Client: A lysine stands just ahead of a valine and two glycines on a strand of my target, the head decoration protein from Actinomycetes. What suits that surface?

The target sequence is: MTDISVVSTGYQVENRSWLISAHGTDPGTNPSVVLDLSKFTAGTHFPNGFIPSGIALGKVTATGLYGPYDNTATDGRETAAGHLFSTLGVRTGQTKVGGALVVHGFIRESKLPFTIDTAGKTDLKSSIIYS

My starting minibinder is: DSEYEEARRNARFMLEMVDEALAELERVNGDRELIRELRQLRRQAQREFDRAVNRRELERVFRNAMRIYMMIERAIAQ

Folding the sequences together gives this model.
């Protein structure tokens, strides 16, 4: 569970309305991932100090770490690997944070914190249904 | 790259995350007893990592390291 940060002007409450249903959501069935925070942009991805659940992620091939899905990337993040399960707090200067990846399930696309394009949805269509 | 090697890299990364978080906790918090307890848990996680021989054991190390990390994050936020 992500802690509420005192550097924010309000509570950061988990909003997982984007996830209608996920197959195997307990800790033993969601892949564990480590995010490379150098691939994120603070003003875009965590302006309030939190990376929101539901952001689409891609794996950086060289390191095995995860960053935001970006169809224009060339480091492996151009392929969507799944969606972040829980909102994660990020401190200034932090380089990595651990999380869990939703790789199967039903997702309400209109509730995602960041849009995923057709190419990203195609990467995940065998395991995720978007509505 | 094998699923074992990936799990090993992930567990190592998460243990590094715990070390970074502990350093921050030490910088901003004077609770010596809490820090001592967290460092003991960190050392135990290192032993589990060193003896792990399969993917399942490495994923357990990852999850344990995540729990320690979250305890540290709560302490920093206070």

Consultant: The structures and binding effects are computed, so they may be mistaken. Each candidate is compared with the reference, the best design so far. Initially that is your minibinder, which has no reliable pose on the target.

Client: What does changing the binder's glutamate 59 to arginine do?

Consultant: It is predicted to impair binding. The charge reverses on helix 3, but without a dependable pose, contacts cannot explain why.

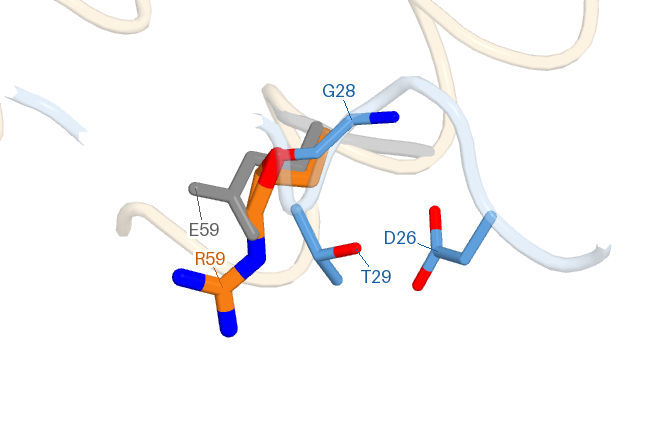
Glutamate 59 to arginine near target Asp26, Gly28 and Thr29, with the old binder overlaid on the new pose (old side chain gray, new orange, target blue). The close-ups each come from a single predicted structure, whose polar contacts are dashed; only those that persist from model to model count as bonds in the text.

Client: And glutamate 20 to aspartate, glutamate 24 to valine and tyrosine 69 to phenylalanine?

Consultant: Together they are predicted to be damaging. Helix 1 has one acid shortened and another removed, helix 3 loses a hydroxyl, and placement stays uncertain.

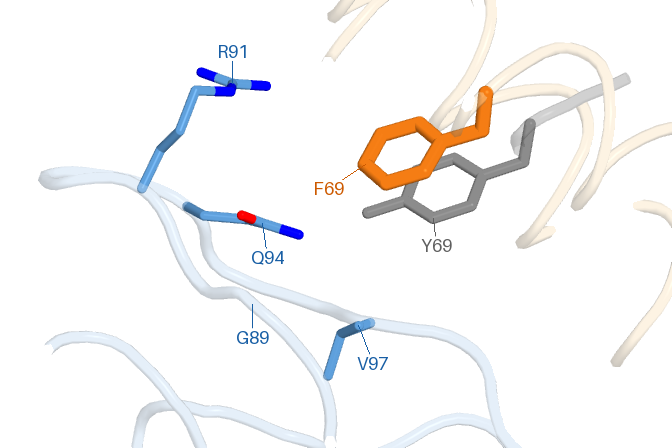
Tyrosine 69 to phenylalanine, with target Gly89, Arg91, Gln94 and Val97.

Client: Methionine 14 to tyrosine, with methionine 70 to leucine?

Consultant: This pair is predicted to impair binding. Flexible chains on helices 1 and 3 become a ring and a branched chain, with no trustworthy interface to interpret.

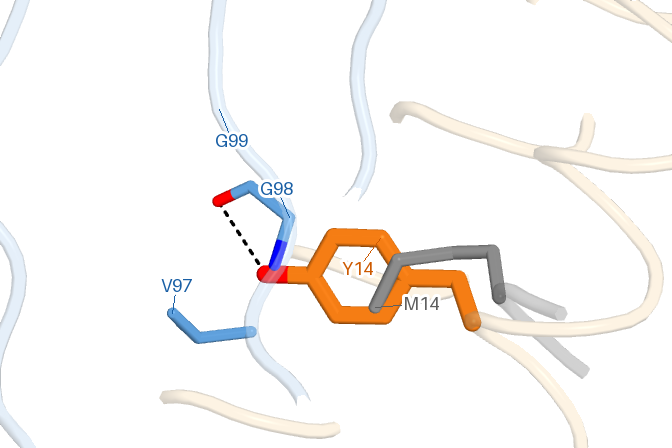
Methionine 14 to tyrosine, with target Val97, Gly98 and Gly99.

Client: How about glutamate 20 to phenylalanine, glutamate 73 to aspartate and isoleucine 76 to lysine?

Consultant: That candidate is predicted to be damaging. It adds a ring to helix 1 and a positive charge to helix 3, and the pose remains unresolved.

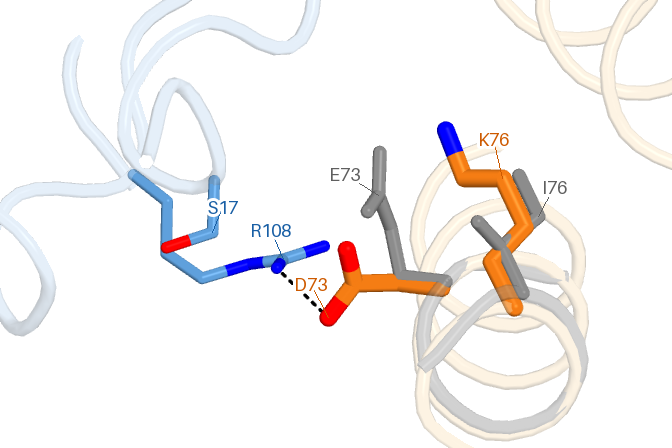
Glutamate 73 to aspartate and isoleucine 76 to lysine near target Ser17 and Arg108, with the old binder overlaid on the new pose.

Client: Suppose glutamate 6 and glutamate 24 both go to aspartate.

Consultant: Shortening these helix 1 acids is predicted to impair binding. Aspartate generally favors helices less, but no credible pose supports an explanation.

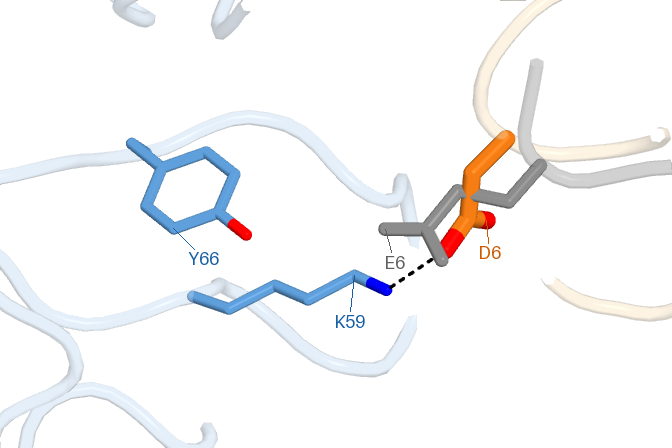
Glutamate 6 to aspartate, with target Lys59 and Tyr66.

Client: Methionine 17 to aspartate and alanine 21 to glutamine?

Consultant: Making both helix 1 positions polar is predicted to be damaging. The binder still finds no settled position.

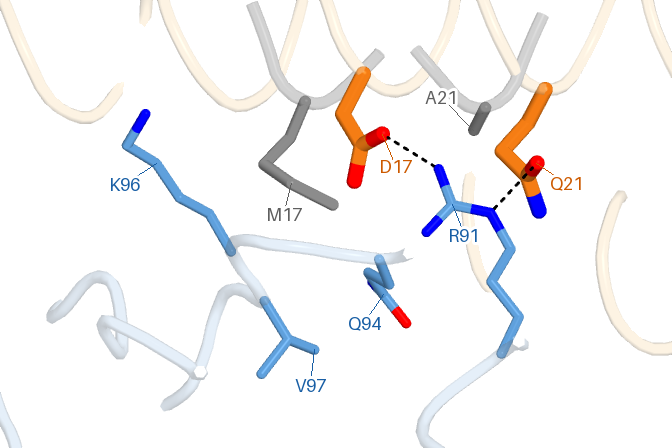
Methionine 17 to aspartate and alanine 21 to glutamine, with target Arg91, Gln94, Lys96 and Val97.

Client: What about phenylalanine 62 to histidine?

Consultant: This smaller, more polar ring on helix 3 is predicted to impair binding, again without reliable contacts. The starting design remains the reference.

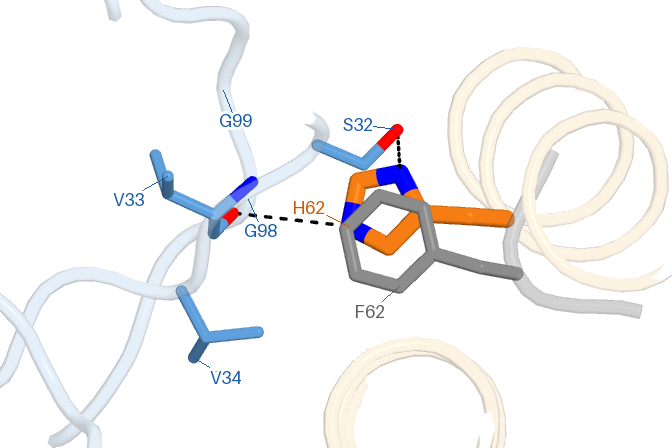
Phenylalanine 62 to histidine, with target Ser32, Val33, Val34, Gly98 and Gly99.

Client: And phenylalanine 13 to aspartate?

Consultant: It is predicted to improve binding greatly, and becomes the reference. A well-defined pose appears, with Asp13 on helix 1 resting against the target's Val34 and Lys96 and forming a salt bridge to that lysine. A polar group here may help fix the binder's orientation.

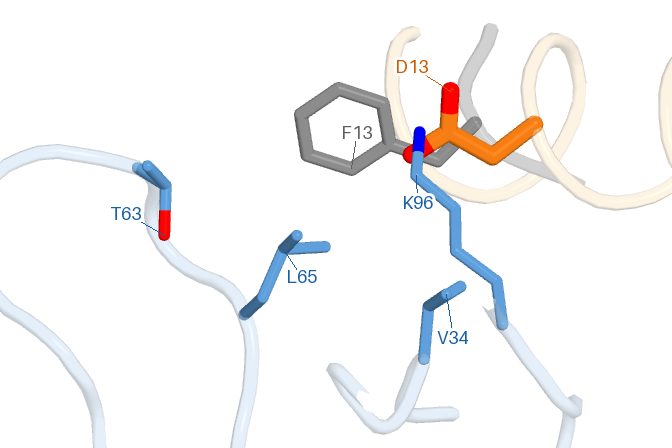
Phenylalanine 13 to aspartate, with target Val34, Thr63, Leu65 and Lys96.

Client: From there, methionine 17 to valine, glutamate 59 to arginine and tyrosine 69 to aspartate?

Consultant: The combination is predicted to be advantageous, so all three carry forward. Met17 lay against the target's Val34, Lys96 and Val97, and the smaller valine keeps the latter two. Position 69 gives up its hydrogen bond to target Gln94, while position 59 makes no lasting contact either way.

The binder's Asp13, Met14 and Glu16 gain packing on target Leu65, Gly98 and Lys96, respectively. Its Asn10 leaves Val34, Glu73 stops packing on Arg91, and the Asp13 salt bridge goes. Valine may let helix 1 settle differently, but no single change can take the credit.

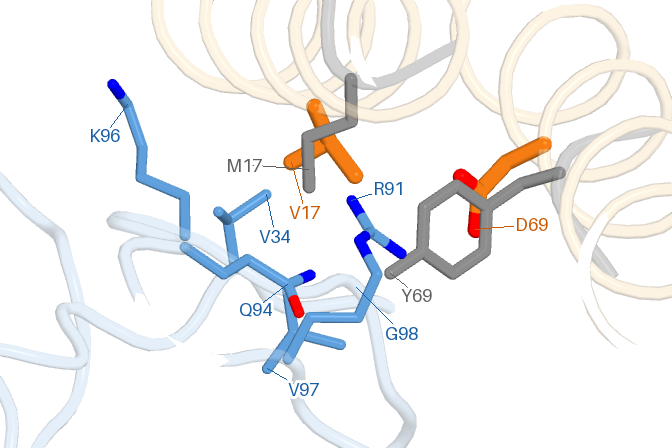
Methionine 17 to valine and tyrosine 69 to aspartate, with target Val34, Arg91, Gln94, Lys96, Val97 and Gly98.

Client: What happens with glutamate 20 to glutamine?

Consultant: It is predicted to impair binding. Both residues hydrogen-bond to the target's Thr95, including its backbone, but glutamine loses the packing there, and the binder's Glu16 comes off Lys96. The acid may hold this stretch of helix 1 more snugly near the target's positive charges.

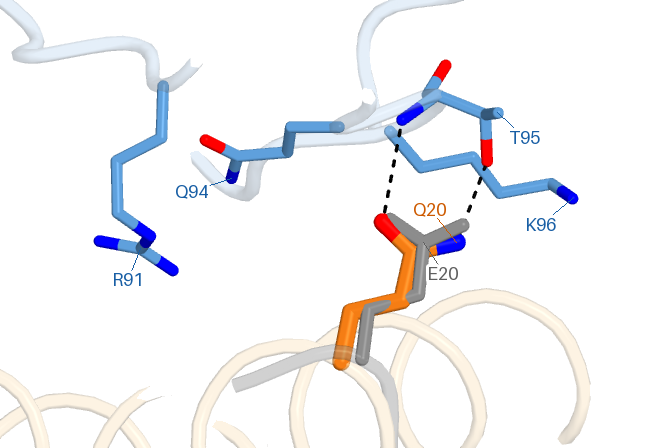
Glutamate 20 to glutamine, with target Arg91, Gln94, Thr95 and Lys96.

Client: And glutamate 20 to aspartate, with glutamate 73 to aspartate?

Consultant: These are predicted to be damaging. Asp20 only grazes the target's Thr95, losing the hydrogen bonds, while Asp73 keeps the salt bridge to target Arg91. The binder's Glu16, Val17 and Glu24 lose packing on Lys96, Val97 and Arg91, respectively. New salt bridges, from binder Asp13 to Lys96 and Asp69 to Arg91, do not compensate. Reach at position 20 probably matters, though the pair is not separated.

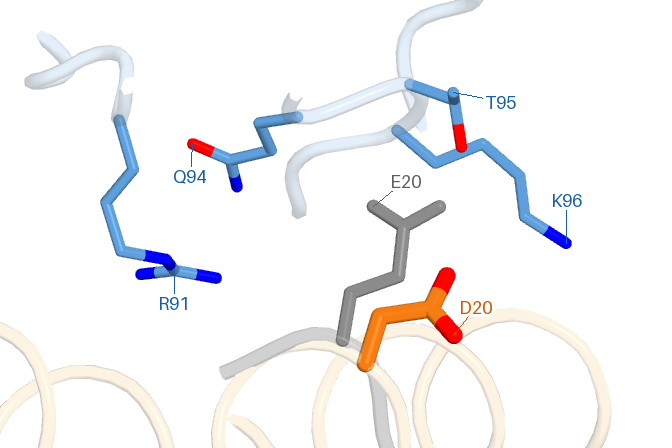
Glutamate 20 to aspartate, with target Arg91, Gln94, Thr95 and Lys96.

Client: Valine 17 to leucine and alanine 21 to leucine?

Consultant: They are predicted to impair binding severely. Val17 sat against the target's Lys96 and Val97, and Ala21 just brushed its Arg91. Now the pose itself is uncertain. Extra bulk a helical turn apart may crowd the interface, with either leucine or both responsible.

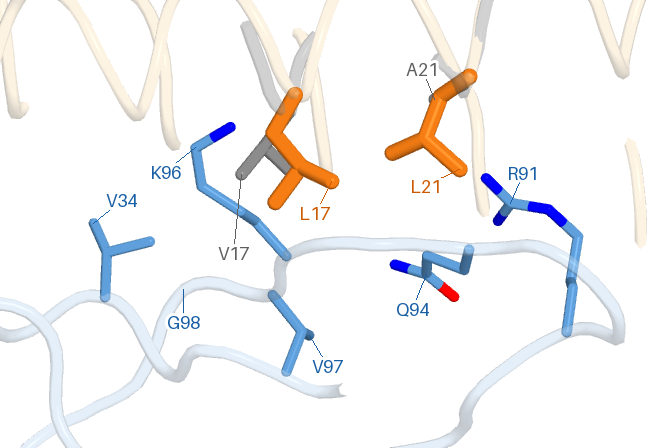
Valine 17 to leucine and alanine 21 to leucine, overlaid on the earlier pose, with target Val34, Arg91, Gln94, Lys96, Val97 and Gly98.

Client: What about aspartate 13 to phenylalanine, valine 17 to methionine and arginine 59 to glutamate?

Consultant: Restoring these starting residues is predicted to be highly damaging. Yet position 13 still touches the target's Val34, Leu65 and Lys96, position 17 keeps Lys96 and Val97, and position 59 stays clear. The binder's Glu16 loses Lys96, while Asn10 and Glu73 regain packing on Val34 and Arg91. These modest shifts do not explain so large a drop.

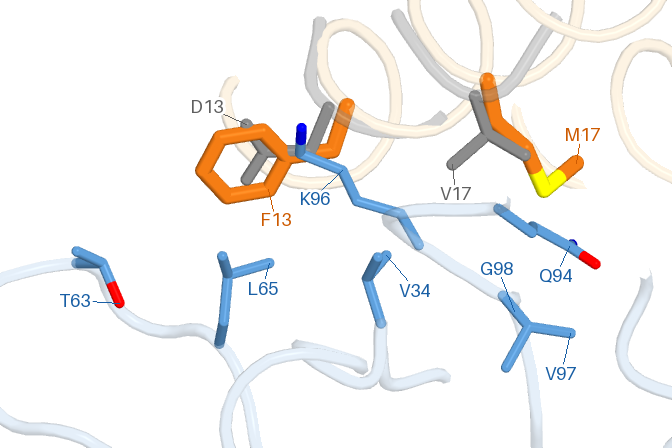
Aspartate 13 to phenylalanine and valine 17 to methionine, with target Val34, Thr63, Leu65, Gln94, Lys96, Val97 and Gly98.

Client: Alanine 7 to glutamine, with aspartate 13 to tyrosine?

Consultant: This candidate is predicted to improve binding and becomes the reference. Tyr13 keeps the aspartate's packing on target Val34, Leu65 and Lys96, adding contact with Thr63 and a hydrogen bond to its backbone. The binder's Glu73 also packs on Arg91 again. Position 7 has no steady contact before or after, so tyrosine is the likelier contributor, though it is not isolated. Its hydroxyl offers a polar anchor that phenylalanine lacks.

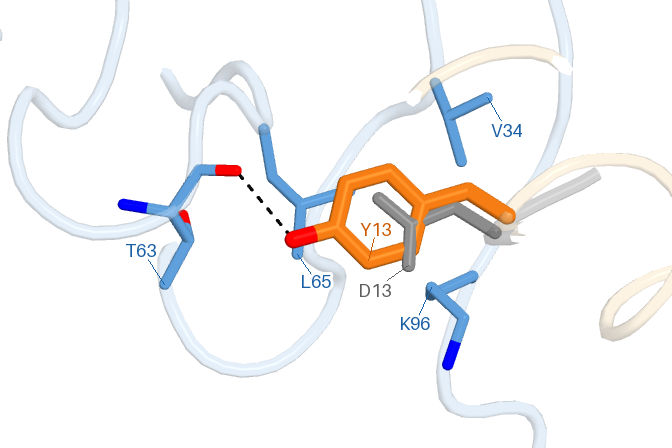
Aspartate 13 to tyrosine, with target Val34, Thr63, Leu65 and Lys96.

Client: Glutamate 48 to glutamine and valine 53 to threonine?

Consultant: They are predicted to be tolerated, with little difference, so the reference stays. These positions, on helix 2 and in a loop, do not engage the target in either form.

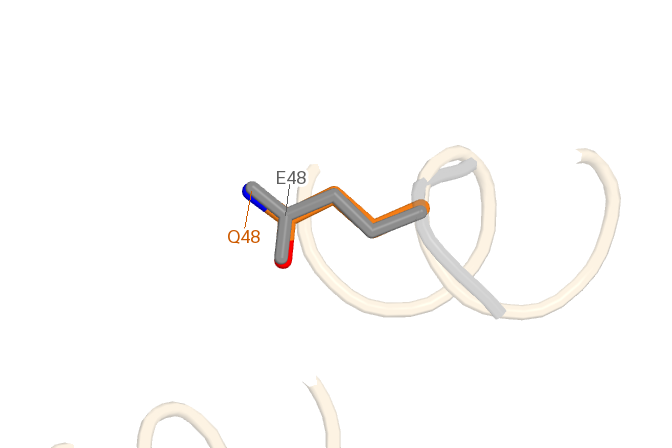
Glutamate 48 to glutamine, with no target residue near enough to draw.

Client: And glutamate 6 to glutamine?

Consultant: It is predicted to leave binding about the same and is not kept. On helix 1, a salt bridge to the target's Lys59 gives way to hydrogen bonds with that lysine and the backbone of target Gly64, apparently an even trade.

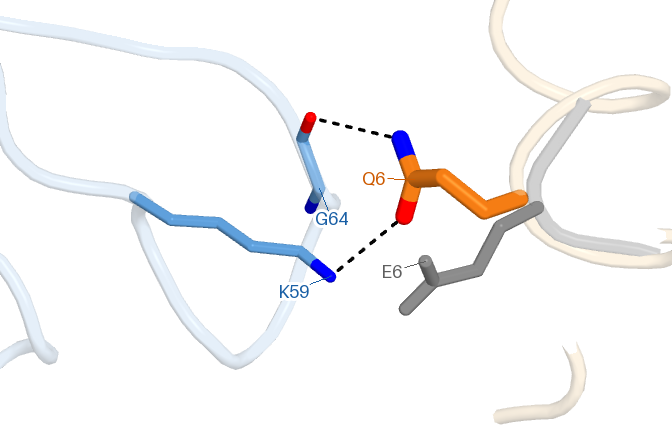
Glutamate 6 to glutamine, with target Lys59 and Gly64.

Client: Which design comes out best overall?

Consultant: The one carrying Gln7, Tyr13, Val17, Arg59 and Asp69. It is predicted to bind far better than the start, with a confidently modelled interface.

Its sequence is: DSEYEEQRRNARYMLEVVDEALAELERVNGDRELIRELRQLRRQAQREFDRAVNRRELRRVFRNAMRIDMMIERAIAQ

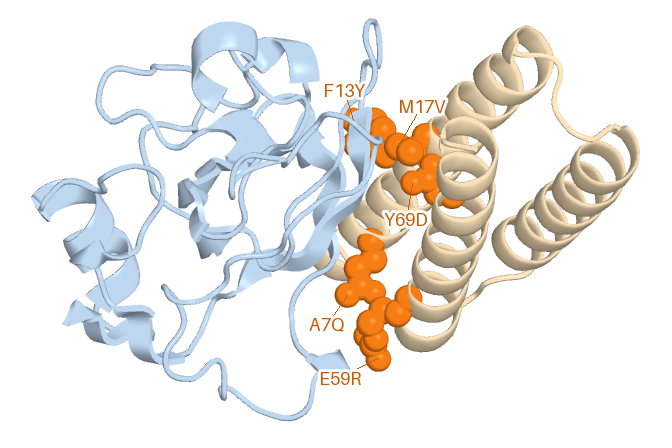
The whole final complex, target pale blue and binder pale orange, with side chains that differ from the start as orange spheres.

Client: So what does this target want?

Consultant: The predictions favor helix 1 lying along the target's Thr95 to Gly98. Binder position 13 suits a side chain with a polar tip, best of all tyrosine, which spans target Val34, Thr63, Leu65 and Lys96. Position 17 suits a compact valine, and position 20 a glutamate, with both the charge and the length to hold Thr95.

Around these, binder Glu16 and Glu73 pair with target Lys96 and Arg91, and position 6 meets Lys59 with either an acid or an amide. Binder Arg9 hydrogen-bonds to the Thr63 backbone. In the model, the binder's Met14 and Met66 cover Gly98, Phe62 covers Ser32 and Val34, and Glu24 and Ile76 flank Arg91, though no change tests these individually in the settled pose.

The predictions argue against phenylalanine at 13, shortening or neutralizing Glu20, and enlarging positions 17 and 21 together.